# Fitting an antibody to a helical face of a DUF86 protein

How does a binder cover a greasy surface without stranding the charges around it? This site on a DUF86 domain-containing protein sets isoleucines, leucine, valine and methionine beside acidic residues and lysines, mostly on helices. Burying the nonpolar side chains is generally favorable, but a charged group that loses its water needs a new partner.

Target sequence: MSRHTELRLLDMLDAIERIFSYAKGMRYNNFLTDRKTQDAIVRNIEIIGEAARGIPKTFRVDNPQIPWDEIIGMRNIIVHHYFGILLDVVWDIVKKELPKLKKQIKSIIKVN

Starting antibody Fv: VH: QVQLKESGPGLVAPSQSLSITCTVSGFSGWLTGDNWVRQPPGKGLEWLGMISSTDIIFYNSALKSRLSISKDNSKSQVFLKMNSLHTDDTARYYCARRKQFALKYWGQGTTLTVSS VL: DIQMTQSPASLSASVGETVTITCRASGNVFKFLAWYQQKQGKSPQLLVYYADKLADGVPSRFSGSGSGTQYSLKINSLQPEDFGSYYCQHLFQRPLTFGGGTKLEIK

A model of the two together, with the target as the first chain:
């Protein structure tokens, strides 16, 4: 694993940890009315997508357990329009998908 | 490949309750949510409600008092229940999985007839 | 609630013609709009998502466009297999309402 790839994976982990810190102890209904936390979380989802895009395609092909195209593509839609349906999608990403992604990235880094 | 299959009672008497099961298989990744849609004979599509991957539930407000959506993740099943059935509830009932902000994956549907 | 007004309700056209179906939303849906095709006796099938993105396997003669409250589905060079019903749906906020549908009949 190249140093460049390792730094991008660490950027993803750092952004995930920031999102977890922002959402700590928060319930869905509180999230819906907390514009500051919404903006902070969405900004870090963008950072995750940009870091993922910086990872070489050969590495992404070798690690298909991570949904690279969905992570990268999701930022193009979510960061422009996160009202209404997008807030429940952002919430699902934070509570369901990011914990799984964190474990996957840590596993990749640990092996290398 | 994501696949959805509805199963239900087919024929139910008025005033009784409907229970339909949607069995979902395959992986669909991020940006998902399971939806219920119905179509009366010869008519258009009506959204009934949805359940997110974190169990956030939304209902069509016109039907909310009669609807209940739930799921069992261990069986990969989503349930629709509807009480106090009328003959107007006769329709084909679909489950559909949202992906990329559209209902991308649809079941074949199951027909409910409400008749005495 | 955001209502979808779809037009026309029915349409007849010849093979090889170009047709356009429109949906008007009662409020901005920010391109969270999908188009579906439903053939007689079948489940709906996704054609377009996010107003203008073609779903996998959909022929390039289909295209979506629009923003705000005005959206369109265009079918270039109609084929016999394009016969059926078409629905728009917004996916911006609950309820996720459908348009009334357009029945496309080939002359």
């Amino acid at each position: 694993m190249s140093r460049h790839t390792e730094l991008r994976l660490l950027d993803m982990l750092d952004a995930i940890e920031r999102i977890f810190s922002y959402a700590k102890g928060m319930r869905y209904n509180n999230f819906l009315t907390d514009r500051k936390t919404q903006d902070a979380i969405v900004r870090n989802i963008e950072i995750i997508g940009e870091a993922a895009r910086g990872i070489p395609k050969t590495f992404r092909v070798d690690n298909p357990q991570i949904p690279w195209d969905e992570i990268i593509g999701m930022r193009n839609i979510i960061v422009h329009h996160y009202f209404g349906i997008l807030l429940d999608v952002v919430w699902d990403i934070v509570k369901k998908e990011l914990p799984k992604l964190k474990k996957q990235i840590k596993s990749i880094i640990k092996v290398n | 490949q994501v696949q959805l299959k509805e199963s239900g009672p087919g024929l139910v008497a008025p005033s009784q309750s409907l229970s339909i099961t949607c069995t979902v298989s395959g992986f669909s990744g991020w940006l998902t949510g399971d939806n219920w849609v119905r179509q009366p004979p010869g008519k258009g599509l009506e959204w009934l409600g949805m359940i997110s991957s974190t169990d956030i539930i939304f209902y069509n407000s016109a039907l909310k008092s009669r609807l209940s959506i739930s799921k069992d993740n261990s069986k990969s099943q989503v349930f629709l229940k509807m009480n106090s059935l009328h003959t107007d509830d006769t329709a084909r009932y679909y489950c559909a999985r949202r992906k990329q902000f559209a209902l991308k994956y649809w079941g074949q549907g199951t027909t409910l007839t409400v008749s005495s | 609630d955001i209502q979808m007004t779809q037009s026309p309700a029915s349409l007849s056209a010849s093979v090889g013609e170009t047709v356009t179906i429109t949906c008007r939303a009662s409020g901005n849906v920010f391109k969270f709009l999908a188009w579906y095709q439903q053939k007689q006796g079948k489940s709906p099938q996704l054609l377009v998502y996010y107003a203008d993105k073609l779903a996998d396997g959909v022929p390039s003669r289909f295209s979506g466009s629009g923003s705000g409250t005005q959206y369109s589905l265009k079918i270039n060079s109609l084929q016999p297999e394009d016969f059926g019903s078409y629905y728009c749906q917004h996916l911006f906020q609950r309820p996720l309402t459908f348009g009334g549908g357009t029945k496309l009949e080939i002359k």

All structures and binding effects here are a prediction model's plausible guesses, and none has been measured. Antibody residues are marked heavy or light, and unmarked residues belong to the target. Numbering runs sequentially along each chain and follows no antibody scheme. Each round mutates the template, meaning the best design so far.

## Round 1: light F30W

Light F30, in CDR-L1, rests against H81. Tryptophan here is expected to leave affinity about the same, and the template stays. The larger ring only grazes H81, and heavy W30 loses a backbone hydrogen bond to E70. The extra aromatic surface apparently finds little to cover.

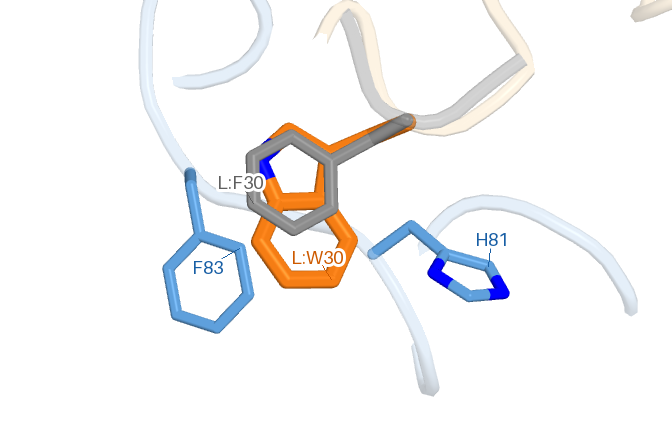
Light F30W near H81 and F83, with the old side chain gray, the new one orange and target residues blue. Only one of the repeated predictions is pictured each time, with dashes for its possible hydrogen bonds; the text goes by what most predictions agree on, which may be fewer bonds.

## Round 2: heavy F27P and heavy S53Y

Heavy F27, in CDR-H1, brushes K100, while heavy S53, in CDR-H2, brushes D92 and K96. The predicted effect is strongly negative. The antibody can no longer be placed reliably, so no contacts explain the result. Proline might distort its loop, or tyrosine might crowd the helix.

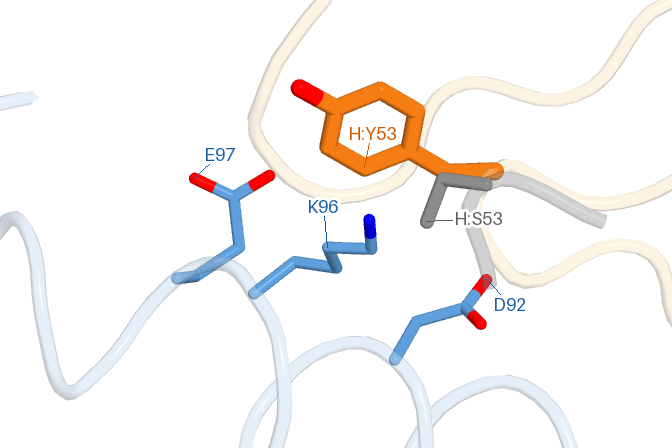
Heavy S53Y with target D92, K96 and E97.

## Round 3: heavy T54R

Heavy T54, in CDR-H2, lies against D92 and hydrogen-bonds to it. Arginine is expected to reduce affinity greatly. No dependable binding geometry emerges. Although its charge complements aspartate, arginine is probably too long to replace a close hydroxyl contact.

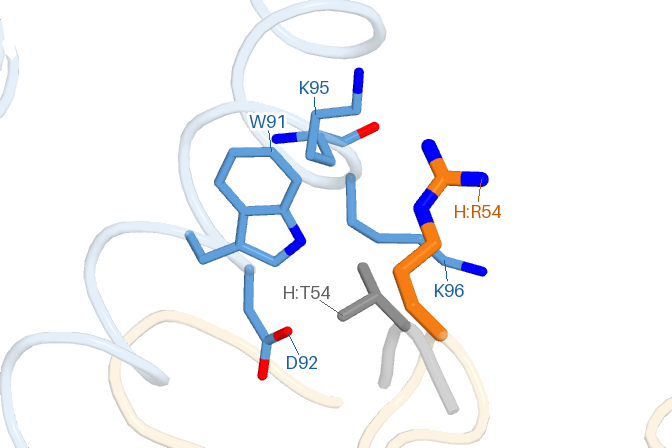
Heavy T54R, laid onto the template's pose, with W91, D92, K95 and K96.

## Round 4: light L96Y

Light L96, in CDR-L3, makes a nonpolar contact with I85. With tyrosine, the predicted effect is negative. The new ring finds no consistent partner, light F30 leaves H81, and backbone hydrogen bonds disappear between light F92 and I85 and between heavy W30 and E70. The added bulk may unsettle neighboring loops.

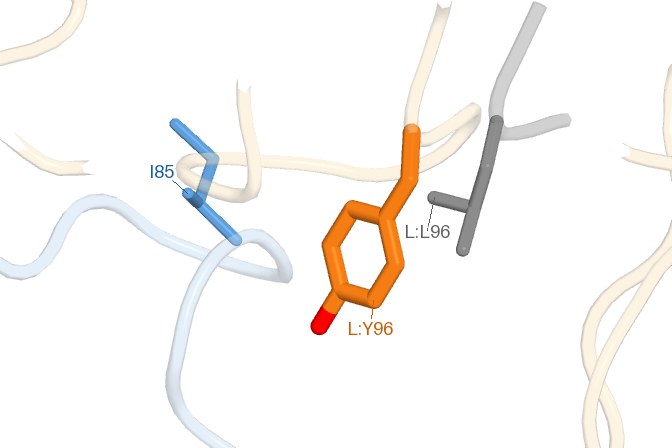
Light L96Y with target I85.

## Round 5: heavy S52K and heavy K99Y

Heavy S52, in CDR-H2, hydrogen-bonds to D92, and heavy K99, in CDR-H3, forms a salt bridge with E70. Together the mutations are expected to reduce affinity.

The new lysine pairs with D92 and the tyrosine leans on E70, but the antibody shifts. Heavy R98 loses its bridge to D88, and heavy F101 leaves L86 and V89. Those losses plausibly outweigh the gains.

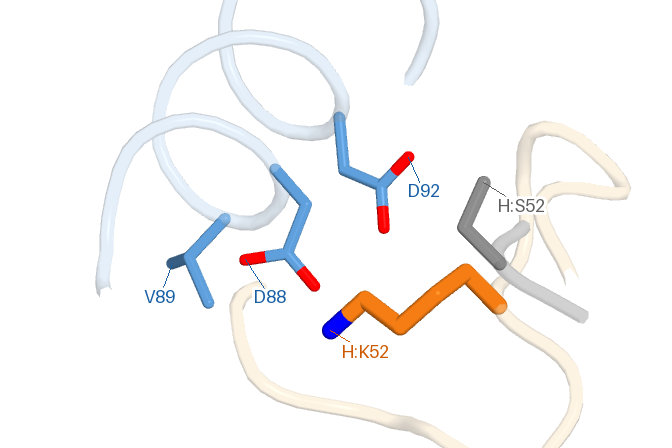
Heavy S52K with target D88, V89 and D92.

## Round 6: heavy I56F

Heavy I56, in CDR-H2, sits against Y28. Phenylalanine has a strongly negative predicted effect, and the arrangement of the complex becomes uncertain. Both side chains are hydrophobic, so size or shape is the likelier problem.

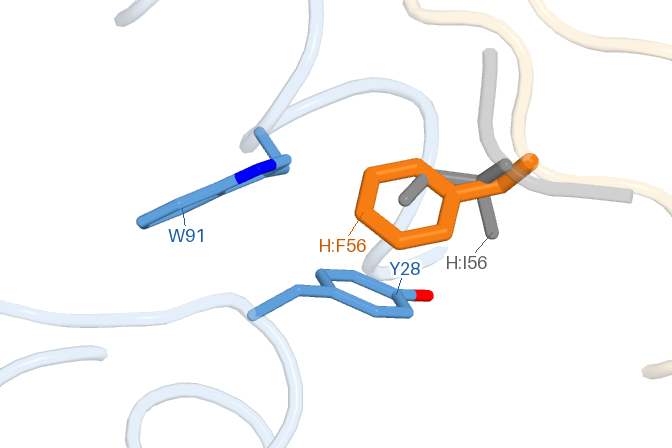
Heavy I56F with target Y28 and W91.

## Round 7: heavy R98M and heavy F101V

In CDR-H3, heavy R98 touches I85 and bridges to D88, while heavy F101 covers I77, I78, L86 and V89. This pair is expected to reduce affinity. The variant has no trustworthy placement. Removing a charge or shrinking a hydrophobic anchor could each be responsible.

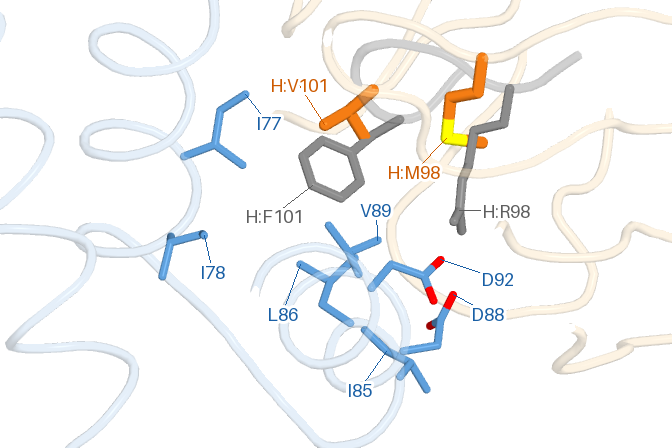
Heavy F101V and heavy R98M with I77, I78, I85, L86, D88 and V89.

## Round 8: heavy Q100M

Heavy Q100, in CDR-H3, has no lasting contact with the target. The predicted effect of methionine is positive, and this variant replaces the starting design as the template.

Heavy M100 settles against E70, G73 and M74. Heavy F101 gains M74 and heavy T54 gains W91, although heavy W30 gives up some contacts. A flexible nonpolar chain probably suits the shallow surface that glycine leaves on a helix.

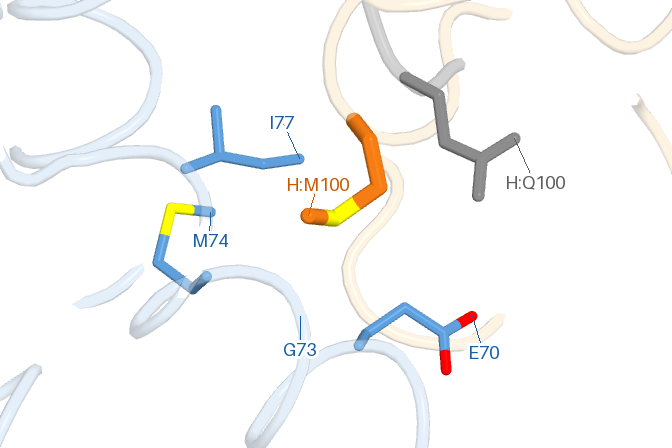
Heavy Q100M with target E70, G73, M74 and I77.

## Round 9: heavy T54H and heavy M100L

Heavy T54 touches W91 and holds D92 through side-chain and backbone hydrogen bonds, while heavy M100 covers E70, G73 and M74. Replacing both is expected to reduce affinity sharply. The resulting complex is too uncertain to read. Round 3 casts suspicion on the loss of threonine, but branched leucine may also fit poorly.

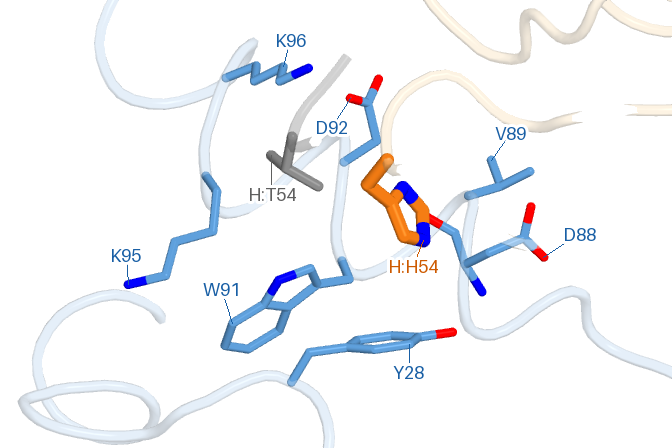
Heavy T54H with target residues including W91, D92, K95 and K96.

## Round 10: heavy S53L and heavy R98K

Heavy S53 only skims D92 and K96, whereas heavy R98 forms a salt bridge with D88. The predicted effect is negative, so neither mutation is kept.

Leucine contacts D92 and K96 and adds a backbone hydrogen bond to D92. Lysine loses the bridge and merely grazes V89. That loss is the likelier cost, since lysine keeps arginine's charge but lacks its reach and broad hydrogen-bonding group.

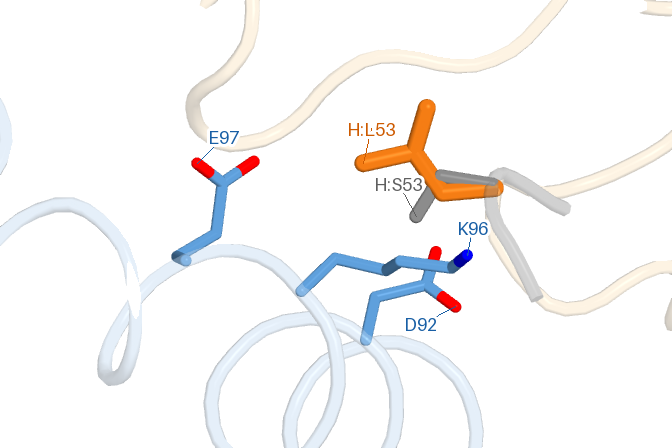
Heavy S53L with target D92, K96 and E97.

## Round 11: heavy S52T and light L91G

Heavy S52 hydrogen-bonds to D92, and light L91, in CDR-L3, has no stable target partner. The pair is expected to enhance affinity, and both mutations enter the template.

Threonine only brushes D88 and D92, without the hydrogen bond, and glycine scarcely reaches L86. These contacts do not explain the gain.

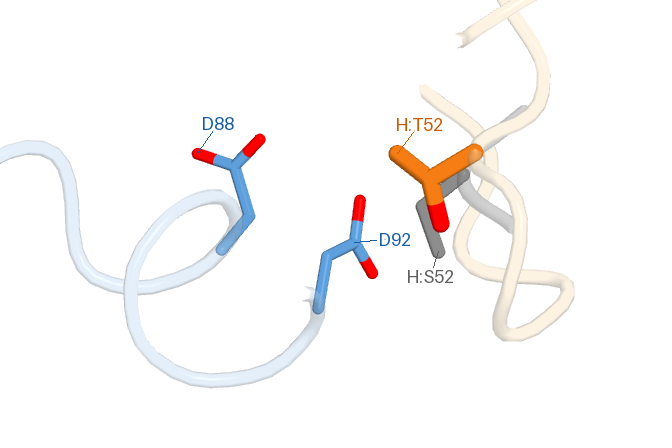
Heavy S52T with target D88 and D92.

## Round 12: heavy S53L and light F92A

Heavy S53 still skims D92 and K96, while light F92, in CDR-L3, now rests on L86. Here the predicted effect is positive, and both mutations are carried forward.

Leucine lies across D92, K96 and E97, with a backbone hydrogen bond to D92. Alanine makes only glancing contact with I85 and L86. Heavy T54 gains K95 and a backbone hydrogen bond to D92, and light F30 reaches I85. Comparison with round 10 suggests that heavy R98K was the liability there, although the templates differ and leucine is not tested alone.

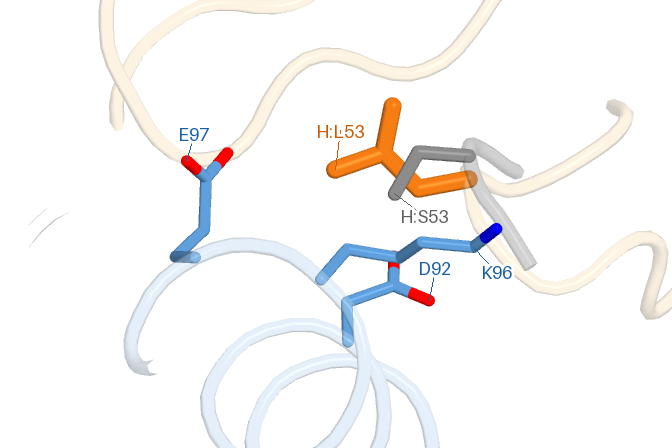
Heavy S53L beside D92, K96 and E97.

## Round 13: heavy G29M and light Y50H

Heavy G29, in CDR-H1, lightly touches E70 and E97, and light Y50, in CDR-L2, lies against I77. These mutations are expected to reduce affinity substantially.

Methionine reaches P67, K100 and L101, while histidine keeps I77 and adds H81. However, heavy W30 loses a hydrogen bond to E97, heavy L31 leaves M74, and heavy R98 loses its salt bridge, which in this template is with D92. New contacts at the edge seem a poor exchange for central ones.

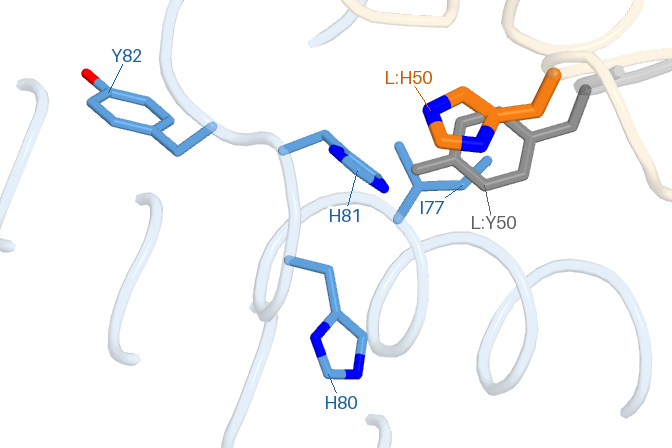
Light Y50H with target I77, H80, H81 and Y82.

## Round 14: heavy T54Y and heavy R98K

Heavy T54 nestles among W91, D92, K95 and K96, hydrogen-bonding to the same D92 that heavy R98 bridges. The predicted effect is strongly negative.

Tyrosine keeps the backbone hydrogen bond but not the side-chain one, and lysine again just grazes V89. Depriving D92 of both side-chain partners is a likely cause, though the two contributions cannot be separated.

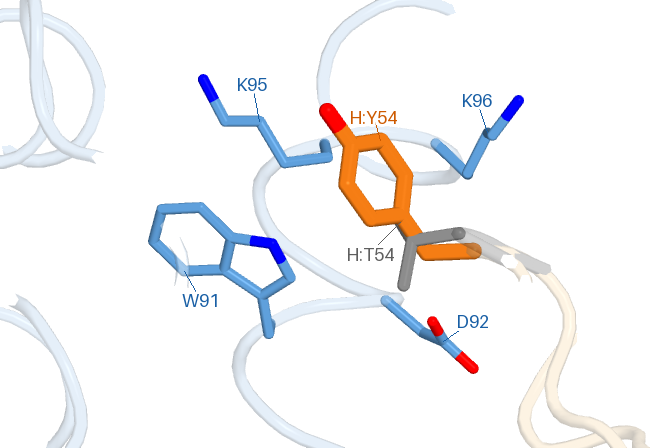
Heavy T54Y with target W91, D92, K95 and K96.

## Round 15: light F32Y and light G91L

Light F32, in CDR-L1, covers I77, I85 and L86, while light G91 brushes L86. Adding a hydroxyl to the ring and restoring the original leucine is expected to reduce affinity greatly.

Tyrosine retains only a faint contact with I77, and leucine hardly meets I85. The bridge from heavy R98 to D92 also disappears. The hydroxyl may be unwelcome on this nonpolar patch, or leucine may crowd the ring away.

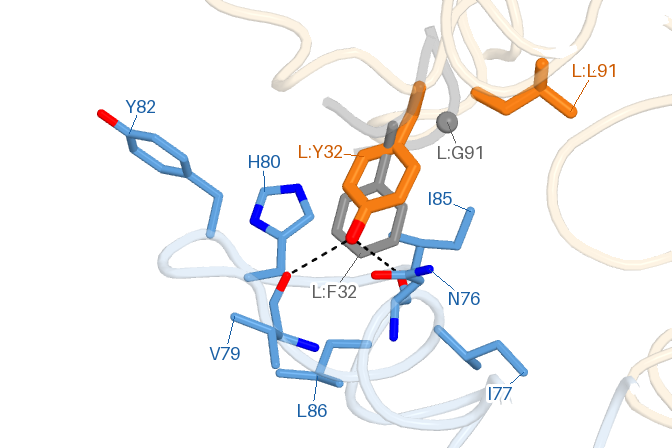
Light F32Y and light G91L with target residues including I77, I85 and L86.

## Round 16: heavy W30F and light Q93Y

Heavy W30, in CDR-H1, contacts P67, E70, I71, M74 and E97, and hydrogen-bonds to E97. Light Q93, in CDR-L3, has no regular partner. The predicted effect is positive, and both mutations are kept.

Phenylalanine covers the same residues without the hydrogen bond, tyrosine reaches I85, and heavy L31 gains contacts with D92 and E97. The smaller ring may let its loop sit closer, or the added cover over I85 may supply the benefit.

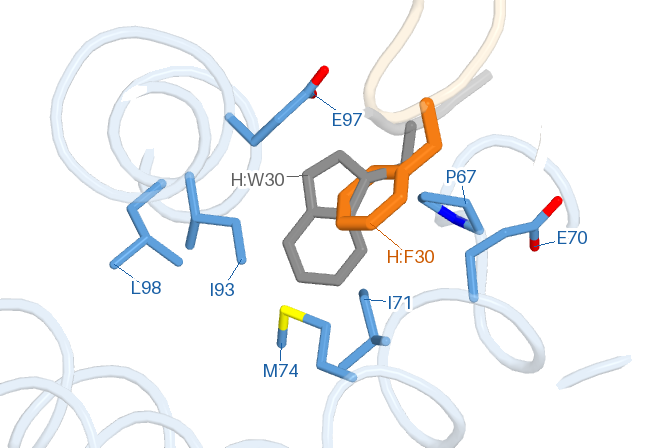
Heavy W30F with target residues including P67, E70, I71, M74 and E97.

## What this target wants

The round 16 design is the best overall, with predicted affinity far above the start. It carries heavy W30F, S52T, S53L and Q100M, together with light L91G, F92A and Q93Y.

Final sequence: VH: QVQLKESGPGLVAPSQSLSITCTVSGFSGFLTGDNWVRQPPGKGLEWLGMITLTDIIFYNSALKSRLSISKDNSKSQVFLKMNSLHTDDTARYYCARRKMFALKYWGQGTTLTVSS VL: DIQMTQSPASLSASVGETVTITCRASGNVFKFLAWYQQKQGKSPQLLVYYADKLADGVPSRFSGSGSGTQYSLKINSLQPEDFGSYYCQHGAYRPLTFGGGTKLEIK

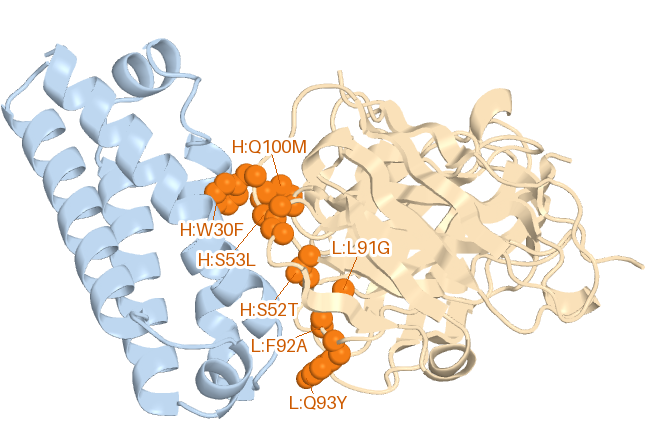
The final complex, with the target pale blue, the antibody pale orange and side chains that differ from the start as orange spheres.

The predictions favor hydrophobic cover from both chains. Aromatic rings serve at heavy 30 over P67, I71 and M74, at heavy 101 over I77 and V89, and at light 30, 32 and 93 around I85. Nonpolar, nonaromatic side chains suit heavy 31 over V89 and I93, heavy 53 along K96, heavy 56 against Y28 and heavy 100 beside E70. Only heavy Q100M shows a predicted gain in isolation, as the other retained mutations arrive in pairs.

For the acidic residues, the predictions favor closely matched partners: a small hydroxyl at heavy 54 and arginine at heavy 98 for D92, and arginine at light 94 for D88. Every variant replacing heavy T54 or heavy R98 has lower predicted affinity, although most carry a second mutation. The predictions also argue against aromatic bulk at heavy 56 or light 96, and against gaining new contacts at the expense of the heavy R98 salt bridge.